# Nanobody variants against a bacterial KOW domain-containing protein

The target is a bacterial KOW domain-containing protein, or possibly one domain of it.

Target sequence: MSSKIQIGDHVKIHLGSKHGDKAGWYEGKVIKIDPYSKHRSFYWVELDESAQTILNIKQISVFNPKNIEKIEE

Starting nanobody: EVQLLESGGGEVQPGGSLRLSCAASGFTSDLAFMSWYRQAPGKQREWVSVITITGFAVYAESVKGRFTISRDNAKNTLYLQMSSLRAEDTAVYYCTSAKLYDSAYPNDADYWGQGTLVTVKP

The two are predicted to dock like this:
């Protein structure tokens, strides 16, 4: 089954070790998908309030599919 | 190796306009996200705007509606059209880029130019 992420989806995104003690997974909602190629897109995510406070940013872009996962209920 | 060279800075009166340019070289994957940052004298560096290789742009609230970021992928050149300039826009402006696979924009600025000074006279 396709695991295609859509606008409005609840997701978690990953910041790697280059971000030091802020590295890890953060939750948010997909607000825009910017297609790059057939198999790759930039995902724009509005972070939840706790992540916005920790990271001091409202929105973040993720390109590497290993760094974004859909949260199912 | 990524090389980024800014130009177009100078002195301008309040309400004036300037267009900054950044000549870039490097692998396409290292130039997928291109951004402008600025640092005013005695202040911390702040993010201004980003544009993706596909042309999608995001702006800091302080410049939204006054600044326009663009890029010419054929020339590997990044632009910042600044209008309605204010004294608080006085800063050194930096061209930056981030790696494609490591990026979570706008916390990513892996490569930096040397900067170009913009001075808005009172």
């Amino acid at each position: 089954m396709s695991s295609k992420i859509q606008i409005g989806d609840h997701v978690k995104i990953h910041l790697g070790s280059k971000h030091g003690d802020k590295a890890g997974w953060y939750e948010g909602k997909v607000i825009k998908i910017d297609p790059y190629s057939k198999h790759r897109s930039f995902y724009w995510v509005e972070l939840d309030e706790s992540a916005q406070t920790i990271l001091n940013i409202k929105q973040i872009s993720v390109f590497n599919p290993k760094n974004i996962e859909k949260i199912e209920e | 190796e990524v090389q980024l060279l800014e130009s177009g800075g100078g002195e301008v009166q309040p309400g004036g306009s300037l267009r900054l340019s950044c000549a870039a070289s490097g692998f396409t994957s290292d130039l997928a996200f291109m951004s402008w940052y600025r640092q005013a004298p005695g202040k911390q560096r702040e993010w201004v705007s980003v544009i993706t290789i596909t042309g999608f742009a995001v702006y800091a609230e302080s410049v939204k509606g006054r600044f326009t970021i663009s890029r010419d992928n054929a020339k590997n050149t990044l632009y910042l059209q600044m209008s309605s300039l204010r004294a608080e826009d006085t800063a050194v402006y930096y061209c930056t880029s981030a790696k494609l696979y490591d990026s979570a924009y706008p916390n990513d600025a892996d490569y930096w130019g040397q900067g170009t000074l913009v001075t808005v006279k009172p």

The site lies mostly on the target's strands, where aromatic Y36, F42 and W44 sit alongside charged K32 and D34. Target loops add K18, I57, F63 and N64. The nanobody meets this surface with its three binding loops, CDR1, CDR2 and CDR3. Residues are numbered sequentially along each chain, without an antibody numbering scheme.

All structures and changes in binding described here are computed, and none is measured. Each step mutates the current lead, the best nanobody so far, and is compared with it.

## Step 1: T54S and Y105L

In CDR2, T54 hydrogen-bonds to target D34 and rests against Y36. In CDR3, Y105 grazes target Q59 and I60. What do serine and leucine do in their places?

Result: Predicted binding is about the same, and the lead stays. S54 keeps the hydrogen bond but loses target Y36, while L105 settles against target L15, H19 and I60. The loss and gain may offset each other.

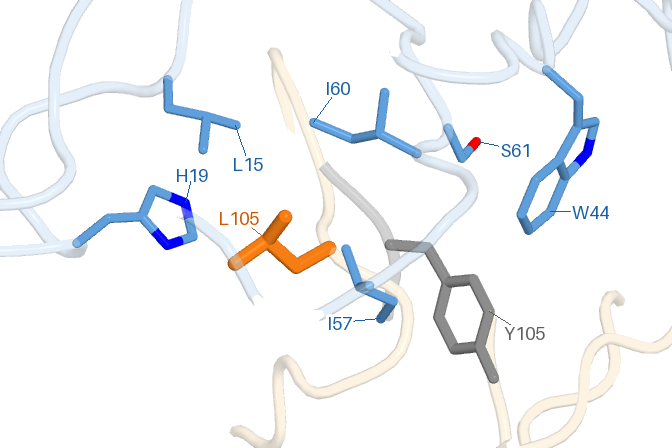
Y105L near target L15, H19 and I60, with the old side chain gray, the new one orange and target residues blue. Only one of the repeated predictions is pictured each time, with dashes for its possible hydrogen bonds; the discussion ignores those that don't recur across predictions.

## Step 2: S103G

S103 in CDR3 lightly contacts target S61 and V62. What happens when glycine removes its side chain?

Result: The variant is predicted to bind more weakly and is dropped. It has no reliable modelled position on the target, but glycine may make the loop too flexible.

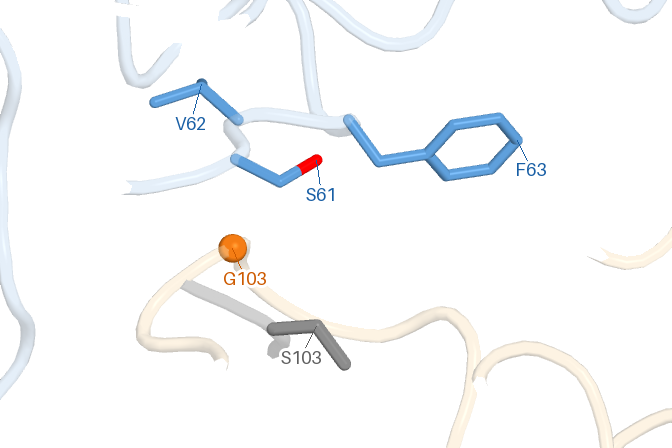
S103G beside target S61, V62 and F63.

## Step 3: T52S and Y105L

T52 in CDR2 hydrogen-bonds to target D34 and lies against F42, while binder Y105 skims target Q59 and I60. How does this pairing of serine and leucine fare?

Result: It comes out level in the prediction and is not kept. S52 only brushes target D34 and W44, and L105 again meets target L15, H19 and I60. Binder W47 and S103 gain contact with target I57 and L15 respectively, and binder E61 forms a salt bridge with target K58. These gains may balance the lost hydrogen bond.

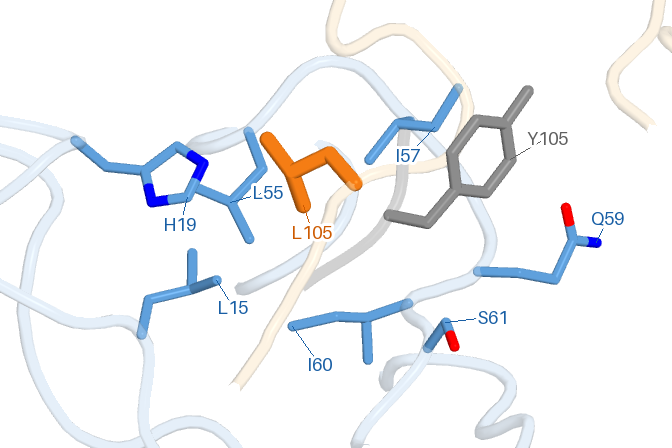
Y105L among target L15, H19, I57 and I60.

## Step 4: L100I and D102Q

In CDR3, L100 sits against target F42 and F63, and D102 just reaches target K18. What follows from reshaping the first and making the second longer and neutral?

Result: This is a poorer predicted binder, so the lead stands. No dependable complex emerges, and the effects of the mutations cannot be separated.

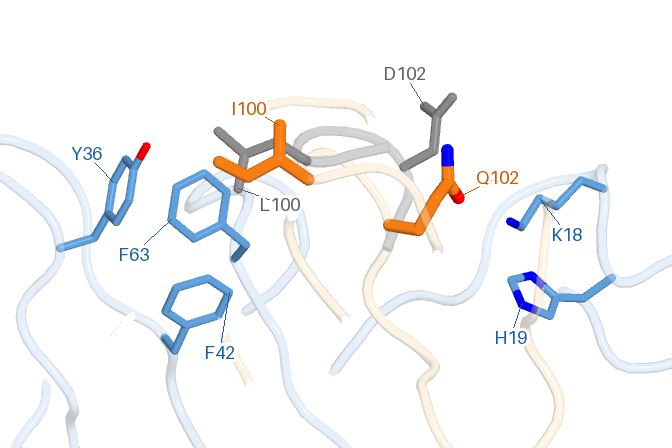
L100I and D102Q with target K18, F42 and F63.

## Step 5: P106S

P106 in CDR3 leans on target I57. What does exchanging its rigid ring for serine do?

Result: The variant is predicted to bind more tightly and becomes the current lead. S106 contacts target W44 and makes a backbone-to-backbone hydrogen bond with Q59, although binder T52 loses its bond to target D34. Serine has the backbone NH and freedom that proline lacks, which may help the loop lie along the target strand.

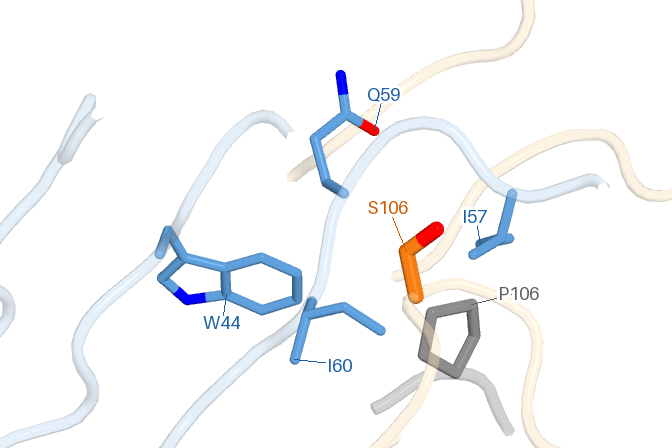
P106S near target W44, I57 and Q59.

## Step 6: F56Y and S103V

F56 in CDR2 lies against target K32 and W44. Binder S103 now touches target L15 and hydrogen-bonds to the backbone of H14. What if the ring gains a hydroxyl and the serine becomes valine?

Result: The pair comes out ahead in the prediction and is carried forward. Y56 keeps the same partners, and V103 nestles among target L15, V62 and N67. Binder T52 regains its bond to target D34, while binder I53 leaves target F42 and binder D108 loses its salt bridge to target K18. Valine plausibly suits this partly nonpolar patch, though either mutation could be responsible.

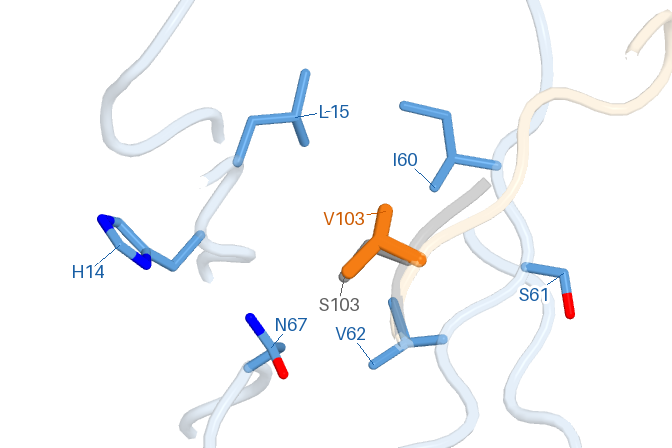
S103V among target H14, L15, V62 and N67.

## Step 7: Y56E

Binder Y56 rests on target K32 and W44. How does a negatively charged glutamate fare beside that lysine and tryptophan?

Result: Predicted binding is far weaker, and the mutation is discarded. The variant cannot be placed with confidence. Any attraction to the lysine probably fails to replace the ring's broad packing surface.

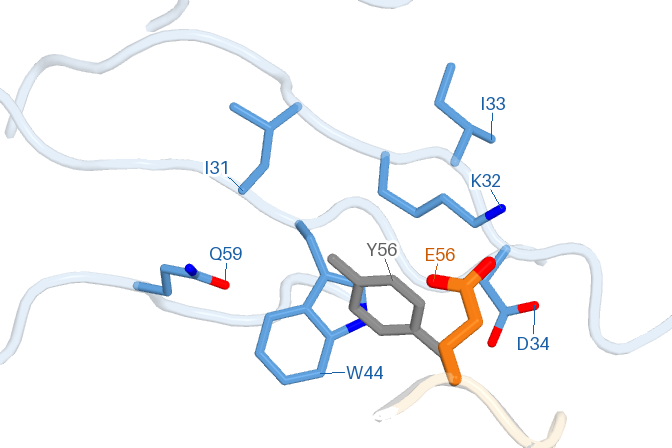
Y56E laid onto the earlier design's pose, near target K32, D34 and W44.

## Step 8: T54G and A104I

Binder T54 bonds to target D34 and touches Y36, while A104 in CDR3 pairs its backbone with target S61. What comes of removing one side chain and enlarging the other?

Result: This is a better predicted binder and takes over as the current lead. G54 only grazes target D34 and P35, but I104 keeps the backbone bond and reaches target F42. Binder A32 meets target Y36, and target Q59 gains a hydrogen bond from binder Y56 and contact with V58. Binder S106 loses its bond to target Q59, and binder N107 leaves target I57. Covering the phenylalanine with isoleucine may help, but neither mutation is tested alone.

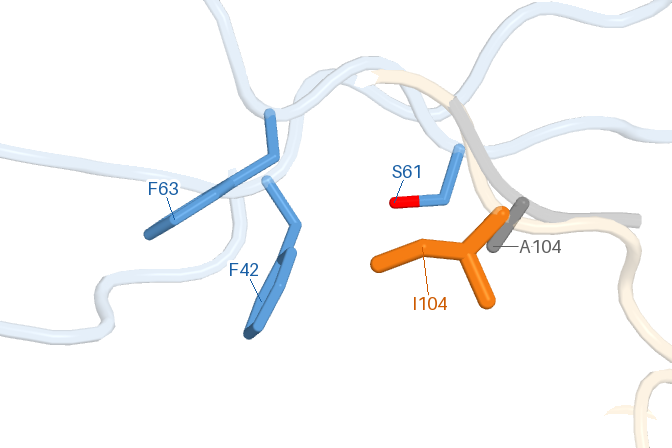
A104I beside target F42, S61 and F63.

## Step 9: Y101S

Y101 in CDR3 makes only glancing contact with target K18 and F63. What does a small serine do here?

Result: The variant falls far behind in the prediction and is set aside. S101 still brushes target F63, but binder D102 loses a hydrogen bond to target N64, and binder V103 loses target V62 and N67. A large side chain here may help hold its neighbours in place.

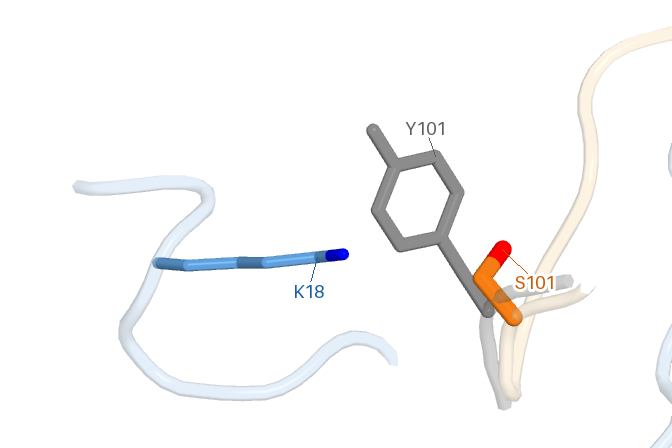
Y101S near target K18.

## Step 10: Y56Q and V58T

Binder Y56 contacts target K32, D34 and W44 and hydrogen-bonds to Q59. Its CDR2 neighbour V58 lies against target W44 and Q59. What if both become more polar?

Result: The pair is predicted to bind far more weakly, leaving the lead unchanged. Its placement is uncertain, but losing nonpolar cover over target W44 is a plausible cause.

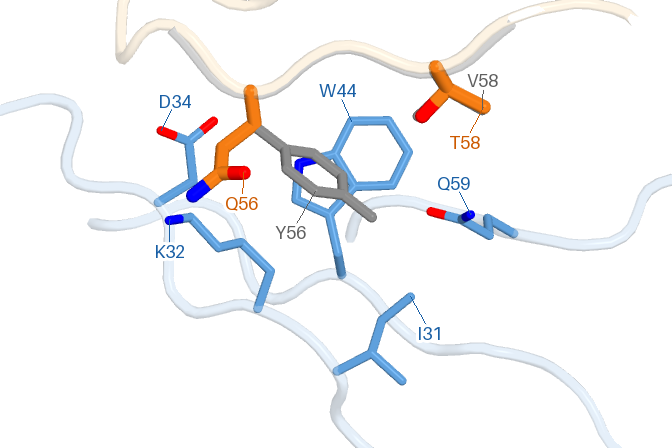
Y56Q and V58T laid onto the earlier design's pose, with target K32, W44 and Q59.

## Step 11: Y105A

Binder Y105 now fits against target H19, I57 and I60. What happens when it is cut back to alanine?

Result: This is a much poorer predicted binder, and tyrosine stays. A105 scarcely reaches target I57, Q59 and I60, while binder A32, V58 and V103 lose target Y36, Q59 and N67 respectively. Since leucine is tolerated in earlier pairs, nonpolar bulk may matter more than the ring itself.

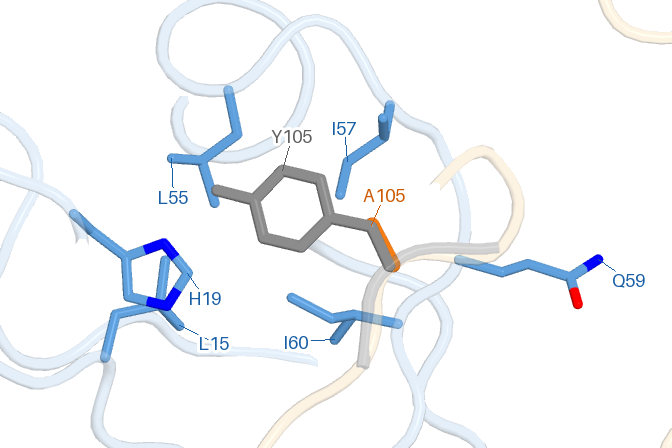
Y105A among target H19, I57, Q59 and I60.

## Step 12: Y101G and D102G

Binder Y101 skims target K18 and F63. Binder D102 pairs its backbone with target F63 and N64, and also presses against N64 and hydrogen-bonds to it. What do adjacent glycines do?

Result: The variant comes out far behind in the prediction and is dropped. There is no trustworthy model of its contacts, though the glycines may loosen this stretch of CDR3.

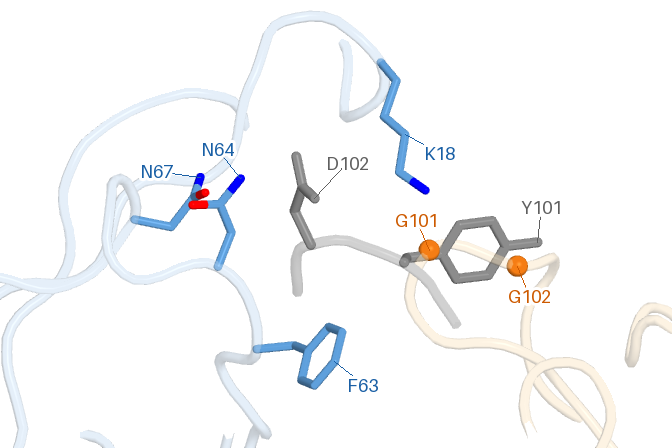
Y101G and D102G laid onto the earlier design's pose, near target K18, F63 and N64.

## Step 13: Y101R

Binder Y101 sits at the fringe of target K18 and F63. How does a long, positively charged arginine compare?

Result: Predicted binding is essentially unchanged, and the current lead remains. R101 lightly touches target F63. Set beside serine's outcome, this suggests that size matters more here than aromatic character.

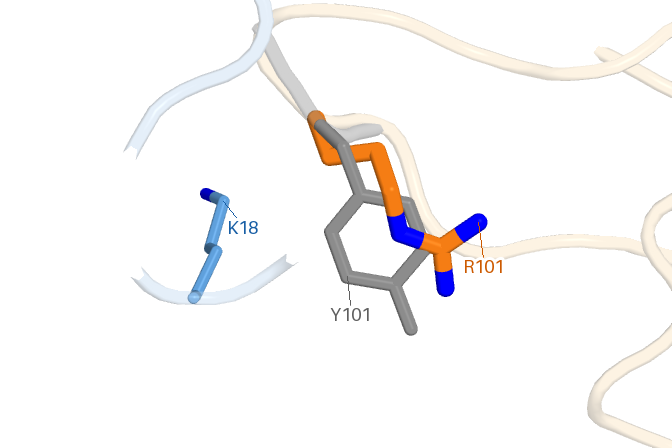
Y101R near target K18.

## Step 14: V103S and Y105N

Binder V103 contacts target L15, I60, V62 and N67, and binder Y105 covers target H19, I57 and I60. What is the effect of smaller polar residues at both positions?

Result: The pair is predicted to bind much more weakly and is not kept. Its bound arrangement is unresolved, but serine and asparagine are probably ill suited to this largely hydrophobic patch.

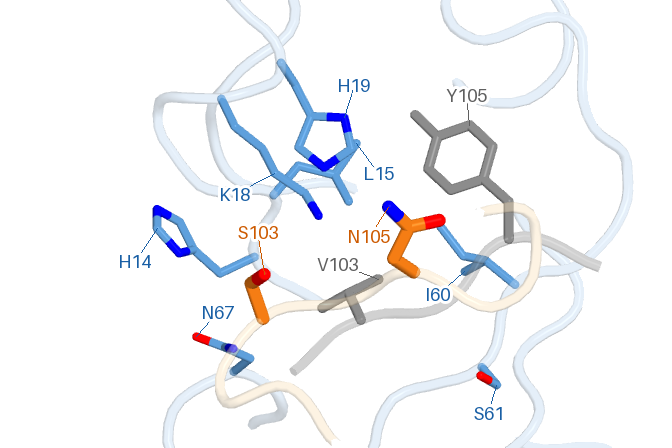
V103S and Y105N with target L15, H19, I60 and N67.

## Step 15: F33W and G54A

F33 in CDR1 sits against target F42, W44 and S61, while binder G54 grazes target D34 and P35. What if both grow?

Result: The prediction puts this variant far behind, so the lead holds. No reliable complex is available to explain why. Tryptophan may crowd the target's rings, or alanine may strain the CDR2 turn.

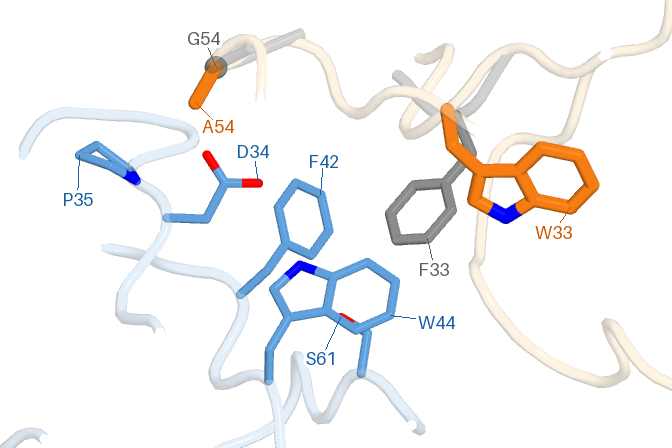
F33W and G54A laid onto the earlier design's pose, near target D34, F42 and W44.

## Step 16: F33L and D102G

Binder F33 meets target F42, W44 and S61, and binder D102 bonds with target F63 and N64. How do leucine and glycine fare there?

Result: They make a far poorer predicted binder, with no settled position on the target, and are discarded. Leucine may fill the aromatic patch less well, but the glycine could account for the loss.

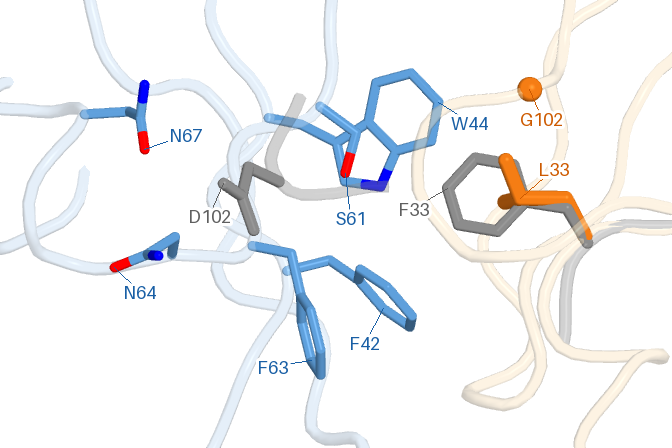
F33L and D102G laid onto the earlier design's pose, with target F42, W44, F63 and N64.

## Step 17: D102G

Binder D102 lies along target F63 and N64, hydrogen-bonding to both. What does glycine do on its own?

Result: Binding is predicted to be far weaker, and aspartate stays. The variant cannot be placed reliably, but it probably suffers from a floppier backbone and lost side-chain contact with target N64. This mutation could suffice to explain steps 12 and 16, leaving the effects of Y101G and F33L unknown.

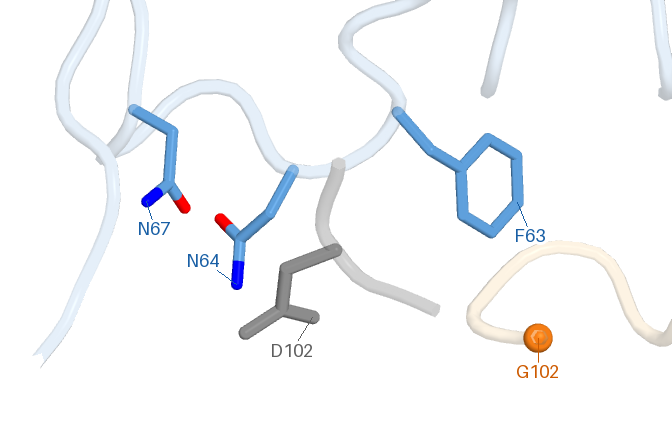
D102G laid onto the earlier design's pose, beside target F63, N64 and N67.

## The overall lead

The best design is the one from step 8. It carries T54G, F56Y, S103V, A104I and P106S, has a confidently modelled interface, and is predicted to bind far more tightly than the start.

Final nanobody: EVQLLESGGGEVQPGGSLRLSCAASGFTSDLAFMSWYRQAPGKQREWVSVITIGGYAVYAESVKGRFTISRDNAKNTLYLQMSSLRAEDTAVYYCTSAKLYDVIYSNDADYWGQGTLVTVKP

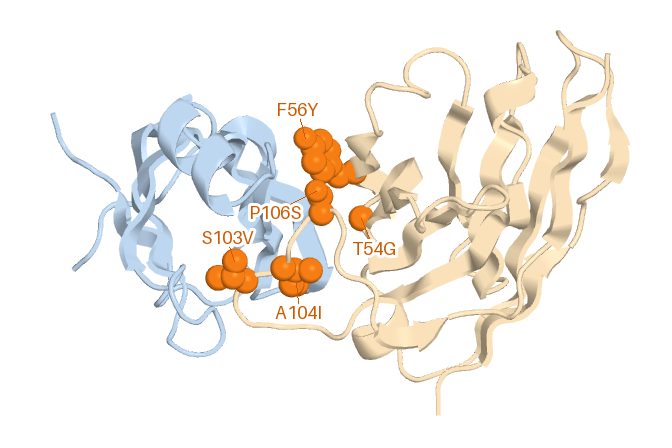
The whole final complex, with the target pale blue, the binder pale orange and side chains that differ from the start as orange spheres.

## What does this target want from a binder?

The predictions favor nonpolar cover for target Y36, F42 and W44, supplied mainly by binder F33, I53, Y56, V58, L100 and I104. They also favor a CDR3 that pairs its backbone with target S61, F63 and N64, with aspartate at binder position 102 and serine over proline at 106. Valine at 103 and a bulky residue at 105 appear to suit the patch around target L15 and I60. Binder position 101 accepts tyrosine or arginine.

On the binder, the predictions argue against glycine at 102 or 103, serine at 101, alanine at 105 and glutamate at 56. They also disfavor the polar pairs Y56Q with V58T and V103S with Y105N, and enlarging positions 33 and 54 together.